# Substitutions in an antibody Fv against ribosomal protein bS20

The target was small ribosomal subunit protein bS20 from unclassified Ignavibacteriota.

Target sequence (residues cited without a prefix): MANHQSSVKRIRQTKKRNLYNREYKKQVRVAVRAVRESTEYATGMDNLSTAIKVLDRASAKGILHKNNVSRRKSRLSKFIKSLKKD

Starting Fv (heavy chain H: and light chain L:, each numbered sequentially): VH: QVQLVQSGAEVKKPGASVKLSCKASGYTFTEYYMHWVRQAPGQSLEWLGWIRPKDGKTQYSQKFQDRVTITRDTSARTSYMELSSLRSGDTAVYFCARGRLTRFSVVFNYWGKGTLVTVSS VL: DIQMTQSPDSLAVSLGERATINCKSSQSLLSSSGEINGLAWYQQKPGQPPKVLIYWALIRASGVPDRFSASGSGTDFTLTISSLQAADVAVYYCHQSHSSPYTFGQGTKVEIK

Predicted complex (target, then binder):
Amino acid sequence: MANHQSSVKRIRQTKKRNLYNREYKKQVRVAVRAVRESTEYATGMDNLSTAIKVLDRASAKGILHKNNVSRRKSRLSKFIKSLKKD
Amino acid sequence: QVQLVQSGAEVKKPGASVKLSCKASGYTFTEYYMHWVRQAPGQSLEWLGWIRPKDGKTQYSQKFQDRVTITRDTSARTSYMELSSLRSGDTAVYFCARGRLTRFSVVFNYWGKGTLVTVSS
Amino acid sequence: DIQMTQSPDSLAVSLGERATINCKSSQSLLSSSGEINGLAWYQQKPGQPPKVLIYWALIRASGVPDRFSASGSGTDFTLTISSLQAADVAVYYCHQSHSSPYTFGQGTKVEIK
């Protein structure tokens, strides 16, 4: 009886966590896309800053593993630096 | 820190022109578009146009294309907006705003405080 | 031109309650890549310039409290204030920058009930 109510609570909390994670992963996807669509260095750096903040927050909340976040930040940074004019 | 400092309020008669200024600081002026947006008393915002400071290219809202001219002086880090053939419907607060551009959108993340232009007979 | 229509025009909400503002565009604001909507939400208090709250339909701007959130894609967008505070009394505008001329909604005035 107590185990049944504990199971219902766990299922409800799992659904809430999955929805929260899905919404946050959508924000990550949008922010990363904005970086990849950048064509100018200065505005690209602004978009990169946004993506870094969204990625770091996702790591801090346990939504993404920090090694994943670190790899994405590195790849995005390299892409934006390639837009810099000599 | 990014700042956009706008010129002072103006009172004009119908048929006159007005030229407003927006001085930018805290960023590389030539790397961001400057936008001009107005707001009549009690009404919504209305986009007038943008200028690319690097080369002076502009795009204007078609509604204002015949009357608005947006320019810049890169050495002064200043954009100007001139509106001609003023009428009472042009009474508004005129803002400059720095655009944060992606390929498919612009975000106005920095705004001047606005300049009130009053057109009265 | 893309028309932006907000609903409601004004909204009275008790302190701590949820405020919901809708914005509808006459054309899709979704980029050709299918990922980014050229839609932003602005807050404006009397005598002040607008302040961006949300951009790309989803991303909260720096310094904006977590009680502000947004959703939507294509033509239908929503701004939500999860627990209204006195500081949130303002006019809220949606804005499209998908295509020129960039256009704003008519605004939604949010007041404390």
């Amino acid at each position: 009886m107590a185990n049944h109510q504990s199971s219902v609570k766990r299922i409800r909390q799992t659904k809430k966590r999955n929805l929260y994670n899905r919404e946050y992963k959508k924000q990550v996807r949008v922010a990363v896309r904005a970086v990849r669509e950048s064509t100018e260095y200065a505005t690209g750096m602004d978009n990169l800053s946004t993506a870094i903040k969204v990625l770091d927050r996702a790591s801090a909340k346990g939504i993404l593993h920090k090694n994943n976040v670190s790899r994405r930040k590195s790849r995005l940074s390299k892409f934006i630096k390639s837009l810099k004019k000599d | 820190q990014v700042q956009l400092v706008q010129s002072g309020a103006e009172v004009k008669k119908p048929g006159a022109s007005v030229k407003l200024s927006c001085k930018a600081s805290g960023y590389t002026f030539t790397e961001y578009y400057m936008h001009w947006v107005r707001q009549a008393p009690g009404q919504s915002l209305e986009w007038l146009g943008w200028i690319r400071p690097k080369d002076g290219k502009t795009q204007y809202s078609q509604k204002f294309q015949d009357r608005v001219t947006i320019t810049r002086d890169t050495s002064a880090r200043t954009s100007y907006m001139e509106l001609s053939s003023l009428r009472s419907g042009d009474t508004a607060v005129y803002f400059c705003a720095r655009g944060r551009l992606t390929r498919f959108s612009v975000v106005f993340n920095y705004w001047g405080k606005g300049t009130l232009v009053t057109v009265s007979s | 031109d893309i028309q932006m229509t907000q609903s409601p025009d004004s909204l009275a909400v008790s302190l701590g309650e949820r405020a919901t503002i809708n914005c509808k565009s006459s054309q899709s604001l979704l980029s050709s890549s299918g990922e980014i909507n050229g839609l932003a939400w602005y807050q404006q208090k009397p005598g002040q310039p607008p302040k961006v709250l949300i951009y790309w339909a989803l991303i909260r701007a720096s310094g904006v409290p977590d009680r502000f959130s947004a959703s939507g894609s294509g033509t239908d967008f929503t701004l939500t204030i999860s627990s209204l505070q006195a500081a949130d009394v303002a006019v809220y505008y949606c804005h499209q920058s998908h295509s020129s001329p960039y256009t704003f909604g008519q605004g939604t005035k949010v007041e404390i009930k």

All structures and changes in binding were computed, not measured.

## Step 1: H:K54Y + L:L58Y

H:Lys54 in CDR-H2 sat near the like-charged Lys85, and L:Leu58 in CDR-L2 rested against Lys26. With tyrosine at both positions, the binder was expected to bind far less tightly than the starting design, which remained the reference. The variant could not be placed reliably, so contacts did not explain the loss.

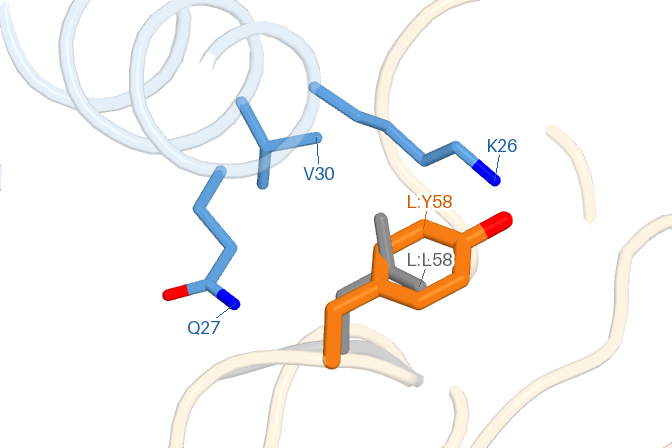
L:L58Y beside Lys26, Gln27 and Val30, with the old side chain in gray, the new one in orange and target residues in blue. The close-ups each come from a single predicted structure, whose polar contacts are dashed; the text counts only contacts that most of the models share.

## Step 2: H:Y32M + L:S33P

H:Tyr32 in CDR-H1 lay against Ala42, Thr43 and Asp46 and hydrogen-bonded to Asp46, while L:Ser33 in CDR-L1 hydrogen-bonded to Glu37. With these substitutions, predicted binding came out far weaker than for the reference. No dependable complex emerged. Each substitution removed a hydroxyl that had paired with a target carboxylate, a plausible cost.

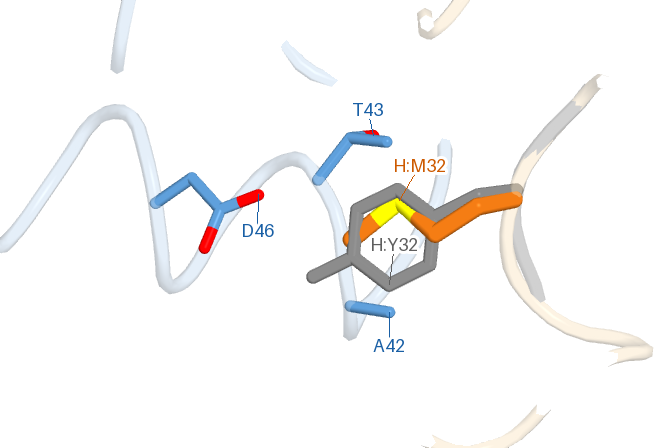
H:Y32M overlaid on the reference pose, near Ala42, Thr43 and Asp46.

## Step 3: H:L101I + L:Y55R

H:Leu101 in CDR-H3 only grazed Thr43 and Asn47, whereas the framework residue L:Tyr55 leaned on Thr50 and hydrogen-bonded to it. In this model, the pair appeared to leave the binder much worse at binding the target. Its placement was uncertain. Losing the tyrosine's fit against Thr50 may have mattered, although the two effects could not be separated.

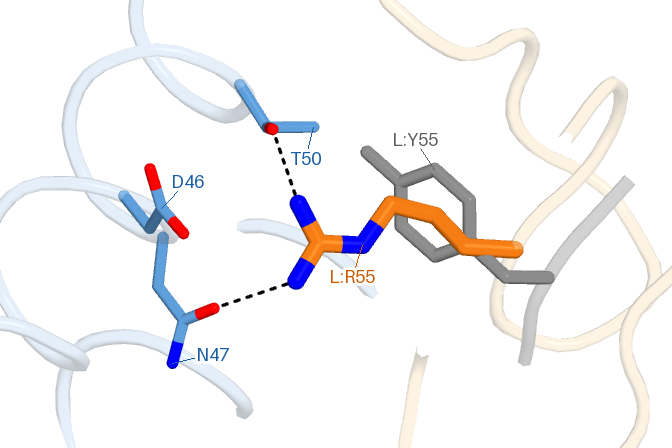
L:Y55R with target residues Asp46, Asn47 and Thr50.

## Step 4: L:E35D + L:L58I

L:Glu35 in CDR-L1 formed a salt bridge with Arg29 and lay against Arg33, and L:Leu58 touched Lys26. The binder bearing both substitutions was predicted to engage the target more tightly than the reference did, and became the new reference.

The shorter L:Asp35 packed against Arg29 and Arg33 and formed salt bridges with both. L:Ile58 kept Lys26 and also reached Gln27 and Val30, while H:Lys54 no longer sat close to Lys85. Better charge pairing and broader packing along the helix could each have contributed.

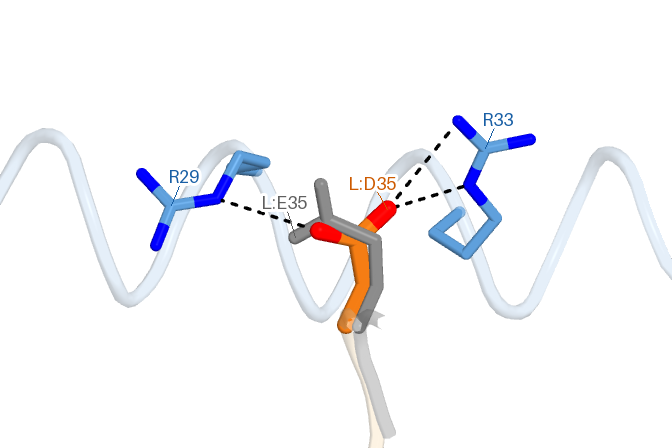
L:E35D with target residues Arg29 and Arg33.

## Step 5: H:R100K + H:T102R

In CDR-H3, H:Arg100 rested on Asp46 and hydrogen-bonded to Asn47, which H:Thr102 just brushed. The sequence containing these substitutions bound the target far more loosely in the prediction. H:Lys100 reproduced the arginine's contacts, and H:Arg102 made only glancing contact with Ala34, Glu37 and Asn47. The contacts offered no clear reason for so large a drop.

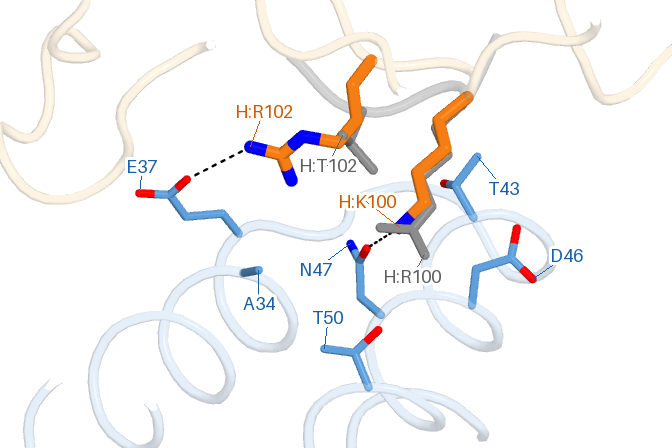
H:R100K + H:T102R among Ala34, Glu37, Thr43, Asp46, Asn47 and Thr50.

## Step 6: H:R98N + L:I36E

H:Arg98 in CDR-H3 scarcely reached Asp46, while L:Ile36 in CDR-L1 packed against Arg33 and Ala34. With this pair, the binder was expected to bind much less tightly. The model settled on no trustworthy arrangement. A carboxylate may have been a poor replacement for nonpolar packing over Ala34, even with Arg33 nearby.

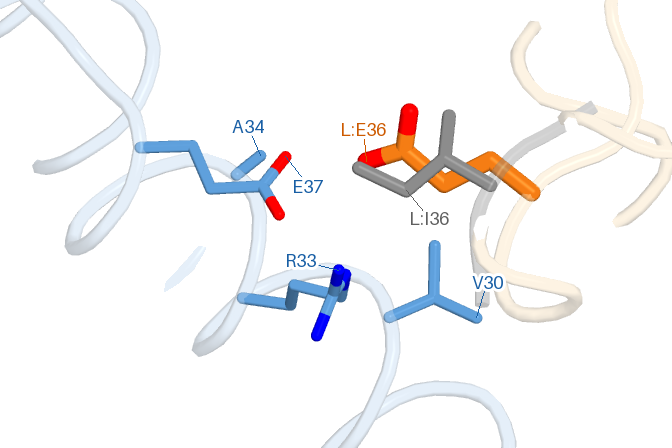
L:I36E beside Val30, Arg33, Ala34 and Glu37.

## Step 7: H:T102I + L:S33N

H:Thr102 lightly touched Asn47, and L:Ser33 hydrogen-bonded to Glu37. With both replaced, computed binding came out far weaker than for the reference. H:Ile102 merely skimmed Ala34 and Asn47, while L:Asn33 lay against Arg33 without bonding to Glu37. The variant seemed to have given up a well-placed hydrogen bond for little in return.

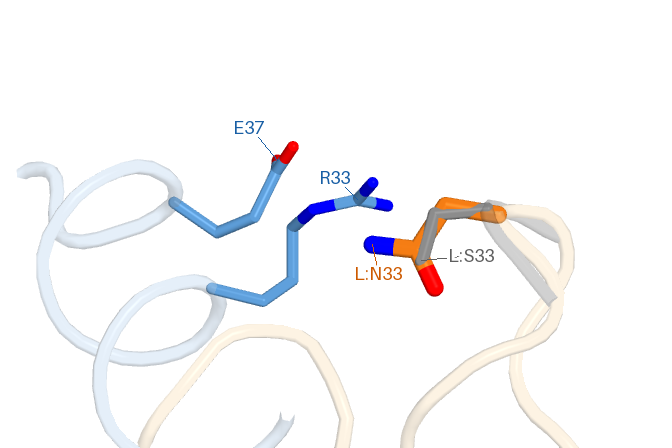
L:S33N with target residues Arg33 and Glu37.

## Step 8: H:Y32W + H:R100L

H:Tyr32 covered Ala42, Thr43 and Asp46, hydrogen-bonding to the last, and H:Arg100 touched Asp46 and hydrogen-bonded to Asn47. In this model, the substitutions appeared to leave the binder far worse at binding. H:Trp32 kept the tyrosine's packing and H:Leu100 lay against Thr43 and Asp46, but the hydrogen bonds were gone. Packing alone may have left the Asp46 carboxylate poorly satisfied.

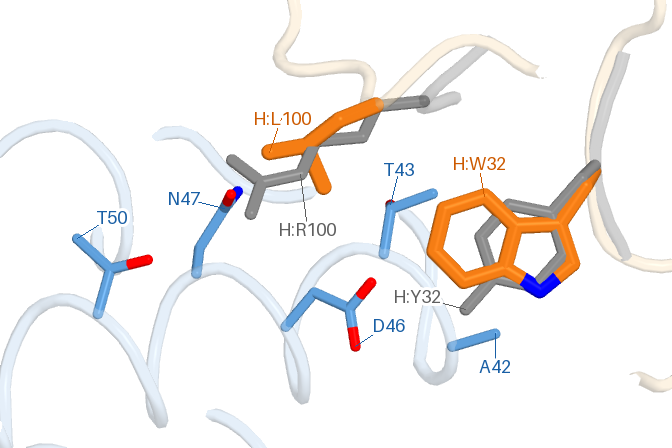
H:Y32W + H:R100L near Ala42, Thr43, Asp46, Asn47 and Thr50.

## Step 9: H:E31D + L:I59V

H:Glu31 in CDR-H1 touched Ala42, and L:Ile59 in CDR-L2 sat against Gln27 and Val30. The binder bearing the two shorter side chains was predicted to engage the target far less tightly than the reference did. H:Asp31 still met Ala42, but L:Val59 only grazed Val30 and Thr50, and L:Arg60 lost its backbone hydrogen bond to Lys53. Trimming the isoleucine may have loosened the seating of CDR-L2.

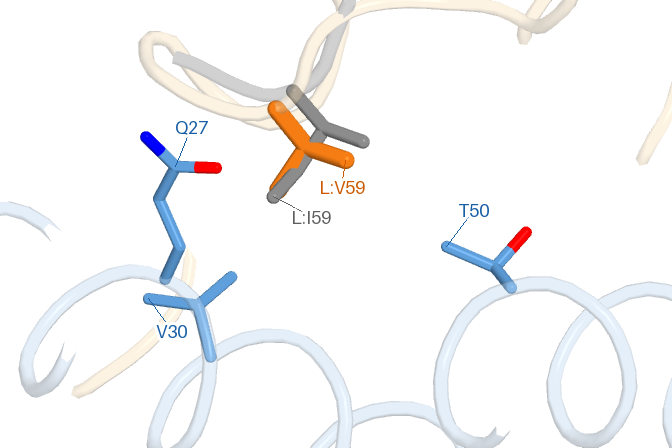
L:I59V beside Gln27, Val30 and Thr50.

## Step 10: H:L101K + L:I59W

H:Leu101 made marginal contact with Thr43, and L:Ile59 packed against Gln27 and Val30. The sequence containing this pair was computed to bind much more loosely. Its position on the target was unresolved. Tryptophan might have been too bulky for the isoleucine's space, though the added charge on CDR-H3 could also have been responsible.

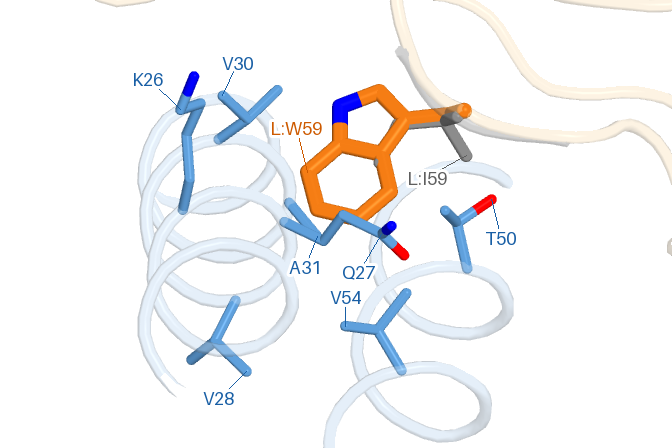
L:I59W overlaid on the reference pose, among target residues including Gln27, Val30, Ala31, Thr50 and Val54.

## Step 11: L:I36V + L:I58S

L:Ile36 rested on Arg33 and Ala34, and L:Ile58 on Lys26, Gln27 and Val30. With smaller residues at both sites, the binder was expected to bind far less tightly. No reliable structure was obtained, but both substitutions removed nonpolar surface that had faced the same helix, a likely reason for the loss.

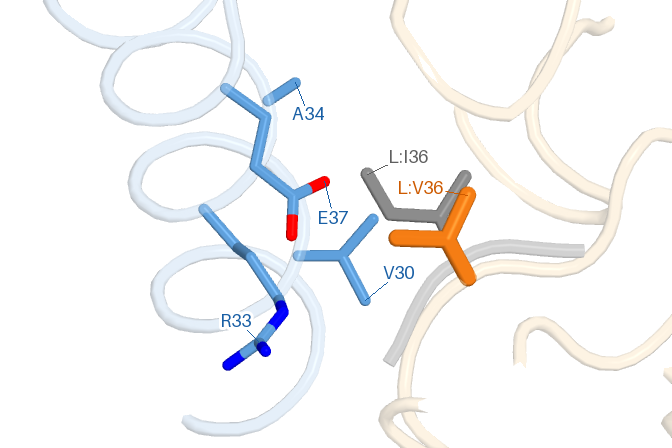
L:I36V beside Val30, Arg33, Ala34 and Glu37.

## Step 12: H:R98T + H:F104L

In CDR-H3, H:Arg98 brushed Asp46 and H:Phe104 lay against Glu37. With these substitutions, predicted binding came out weaker than for the reference. H:Thr98 had no consistent contact with the target, H:Leu104 hardly reached Glu37, and H:Tyr32 lost its packing against Ala42 and Thr43. Part of the cost may therefore have been indirect, through a shift in neighboring CDR-H1.

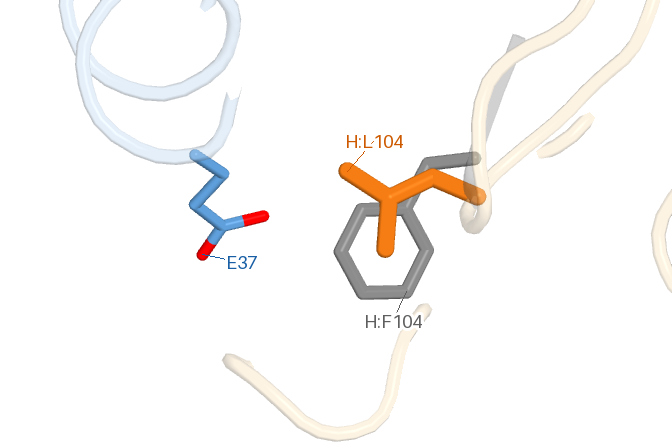
H:F104L with target residue Glu37.

## Step 13: L:I58Y + L:R60Q

L:Ile58 contacted Lys26, Gln27 and Val30. L:Arg60, also in CDR-L2, made a backbone hydrogen bond to Lys53 and sat near the like-charged Arg57. In this model, the pair appeared to leave the binder much worse at binding, with no convincing placement. Tyrosine at L:58 had also accompanied a large loss in step 1, suggesting that the ring fitted poorly, although it was never tested alone.

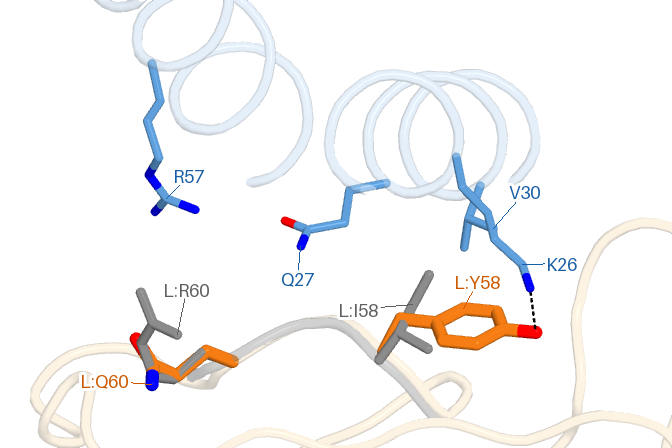
L:I58Y + L:R60Q near Lys26, Gln27, Val30 and Arg57.

## Step 14: H:R100P + L:R60K

H:Arg100 packed against Asp46 and hydrogen-bonded to Asn47, while L:Arg60 had its backbone hydrogen bond to Lys53 and lay close to Arg57. The binder bearing these substitutions was predicted to engage the target more tightly than the reference did, and replaced it.

H:Pro100 rested on Thr43, and H:Leu101 gained a backbone hydrogen bond to that residue. L:Lys60 kept the bond to Lys53 without the close approach to Arg57. Packing of H:Tyr32 on Thr43 and of H:Phe104 on Glu37 was lost. Proline may have held CDR-H3 in a useful shape, as lysine and leucine would not have, and reduced repulsion at L:60 may also have helped.

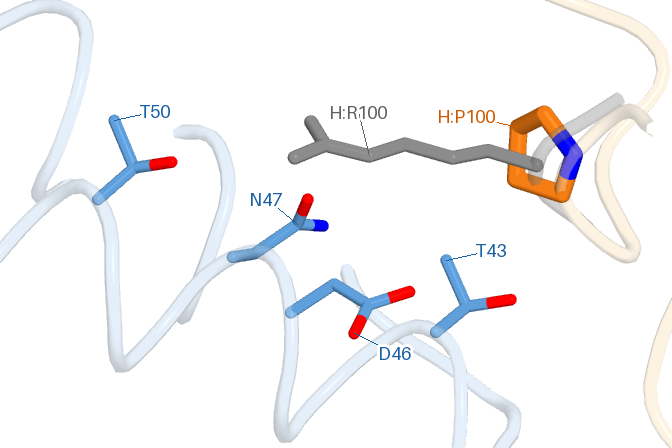
H:R100P beside Thr43, Asp46, Asn47 and Thr50.

## Step 15: H:Y32H + L:Y55R

H:Tyr32 touched Ala42 and Asp46 and hydrogen-bonded to the latter, and L:Tyr55 both packed against and hydrogen-bonded to Thr50. The sequence containing these substitutions bound far more loosely in the prediction.

L:Arg55 formed a salt bridge with Asp46 and hydrogen bonds to Asn47 and Thr50. L:Ile59 also reached Val54, and L:Ser62 hydrogen-bonded to Lys53. H:His32, however, only grazed Ala42. The new contacts apparently did not make up for what one or both tyrosines had provided.

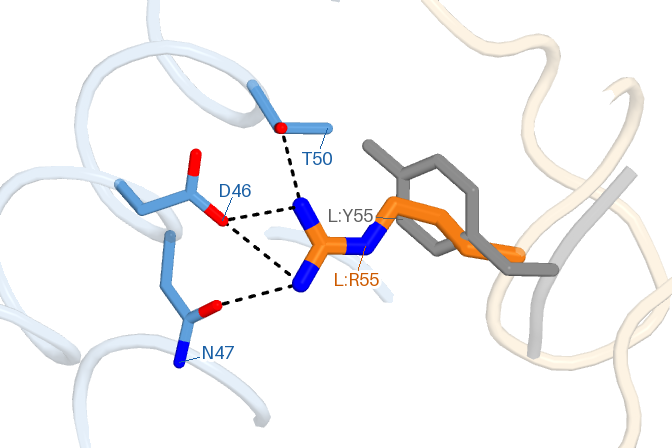
L:Y55R near Asp46, Asn47 and Thr50.

## Step 16: H:L101A + L:D35V

H:Leu101 lay against Glu40 and made a backbone hydrogen bond to Thr43, while L:Asp35 packed and formed salt bridges with Arg29 and Arg33. With this pair, the binder was expected to bind more tightly, and it became the reference.

H:Ala101 preserved the leucine's contacts, suggesting that bulk was unnecessary there. L:Val35 gave up the salt bridges but still packed against both arginines and added Val30. Together with step 4, this hinted that a compact fit at L:35 mattered more than charge.

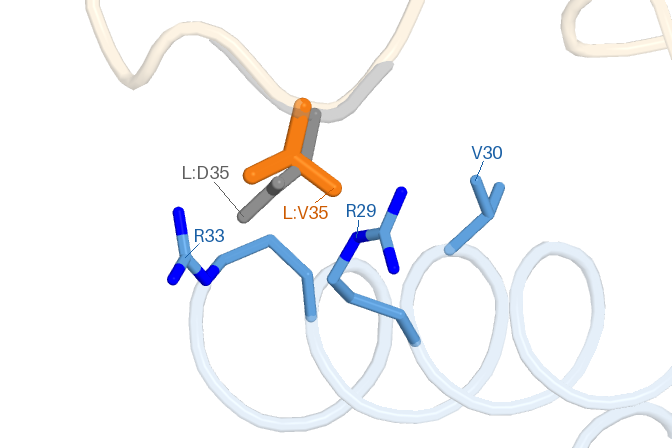
L:D35V with target residues Arg29, Val30 and Arg33.

## Step 17: H:Y32D + L:I58Q

H:Tyr32 met Ala42 and Asp46, hydrogen-bonding to the aspartate, and L:Ile58 covered Lys26, Gln27 and Val30. With both replaced, modelled binding came out far weaker than for the reference. The complex was too uncertain to assign contacts. Aspartate would plausibly have been repelled by Asp46, and glutamine would have offered Val30 a more polar partner.

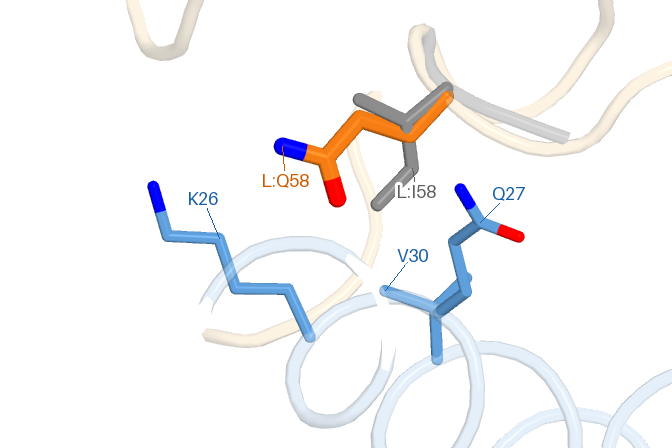
L:I58Q overlaid on the reference pose, near Lys26, Gln27 and Val30.

## Final design

The best design came from step 16 and carried H:R100P + H:L101A + L:E35V + L:L58I + L:R60K relative to the start. It was predicted to bind far better than the starting Fv, and its interface was modelled with confidence.

Final sequence: VH: QVQLVQSGAEVKKPGASVKLSCKASGYTFTEYYMHWVRQAPGQSLEWLGWIRPKDGKTQYSQKFQDRVTITRDTSARTSYMELSSLRSGDTAVYFCARGPATRFSVVFNYWGKGTLVTVSS VL: DIQMTQSPDSLAVSLGERATINCKSSQSLLSSSGVINGLAWYQQKPGQPPKVLIYWAIIKASGVPDRFSASGSGTDFTLTISSLQAADVAVYYCHQSHSSPYTFGQGTKVEIK

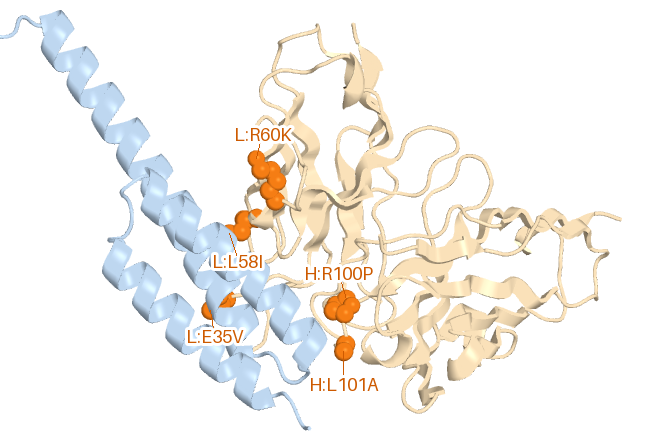
The final complex, with the target in pale blue, the binder in pale orange and side chains that differ from the start as orange spheres.

## What the predictions favored

Substitutions always came in pairs, so preferences at single positions remained inferences.

On the light chain, the predictions favored branched nonpolar side chains along the target helix from Lys26 to Ala34: valine at L:35 and isoleucine at L:36, L:58 and L:59. Much of this packing centered on Val30, which the unvaried L:Trp56 also touched. Hydrogen bonds came from the hydroxyl-bearing L:Ser33, to Arg33 and Glu37, and L:Tyr55, to Thr50. Lysine at L:60 kept the backbone bond to Lys53 while staying clear of Arg57.

On the heavy chain, they favored tyrosine at H:32, packed against Ala42 and hydrogen-bonded to Asp46, with a rigid proline at H:100 and a small alanine at H:101 beside Thr43.

The predictions argued against replacing H:Tyr32, L:Tyr55 or L:Ser33, shrinking the three isoleucines or exchanging them for aromatic or polar residues, enlarging H:Thr102, and removing H:Arg98. Added charge was no dependable route to tighter predicted binding, and close fit appeared to count for more, even on this highly basic target.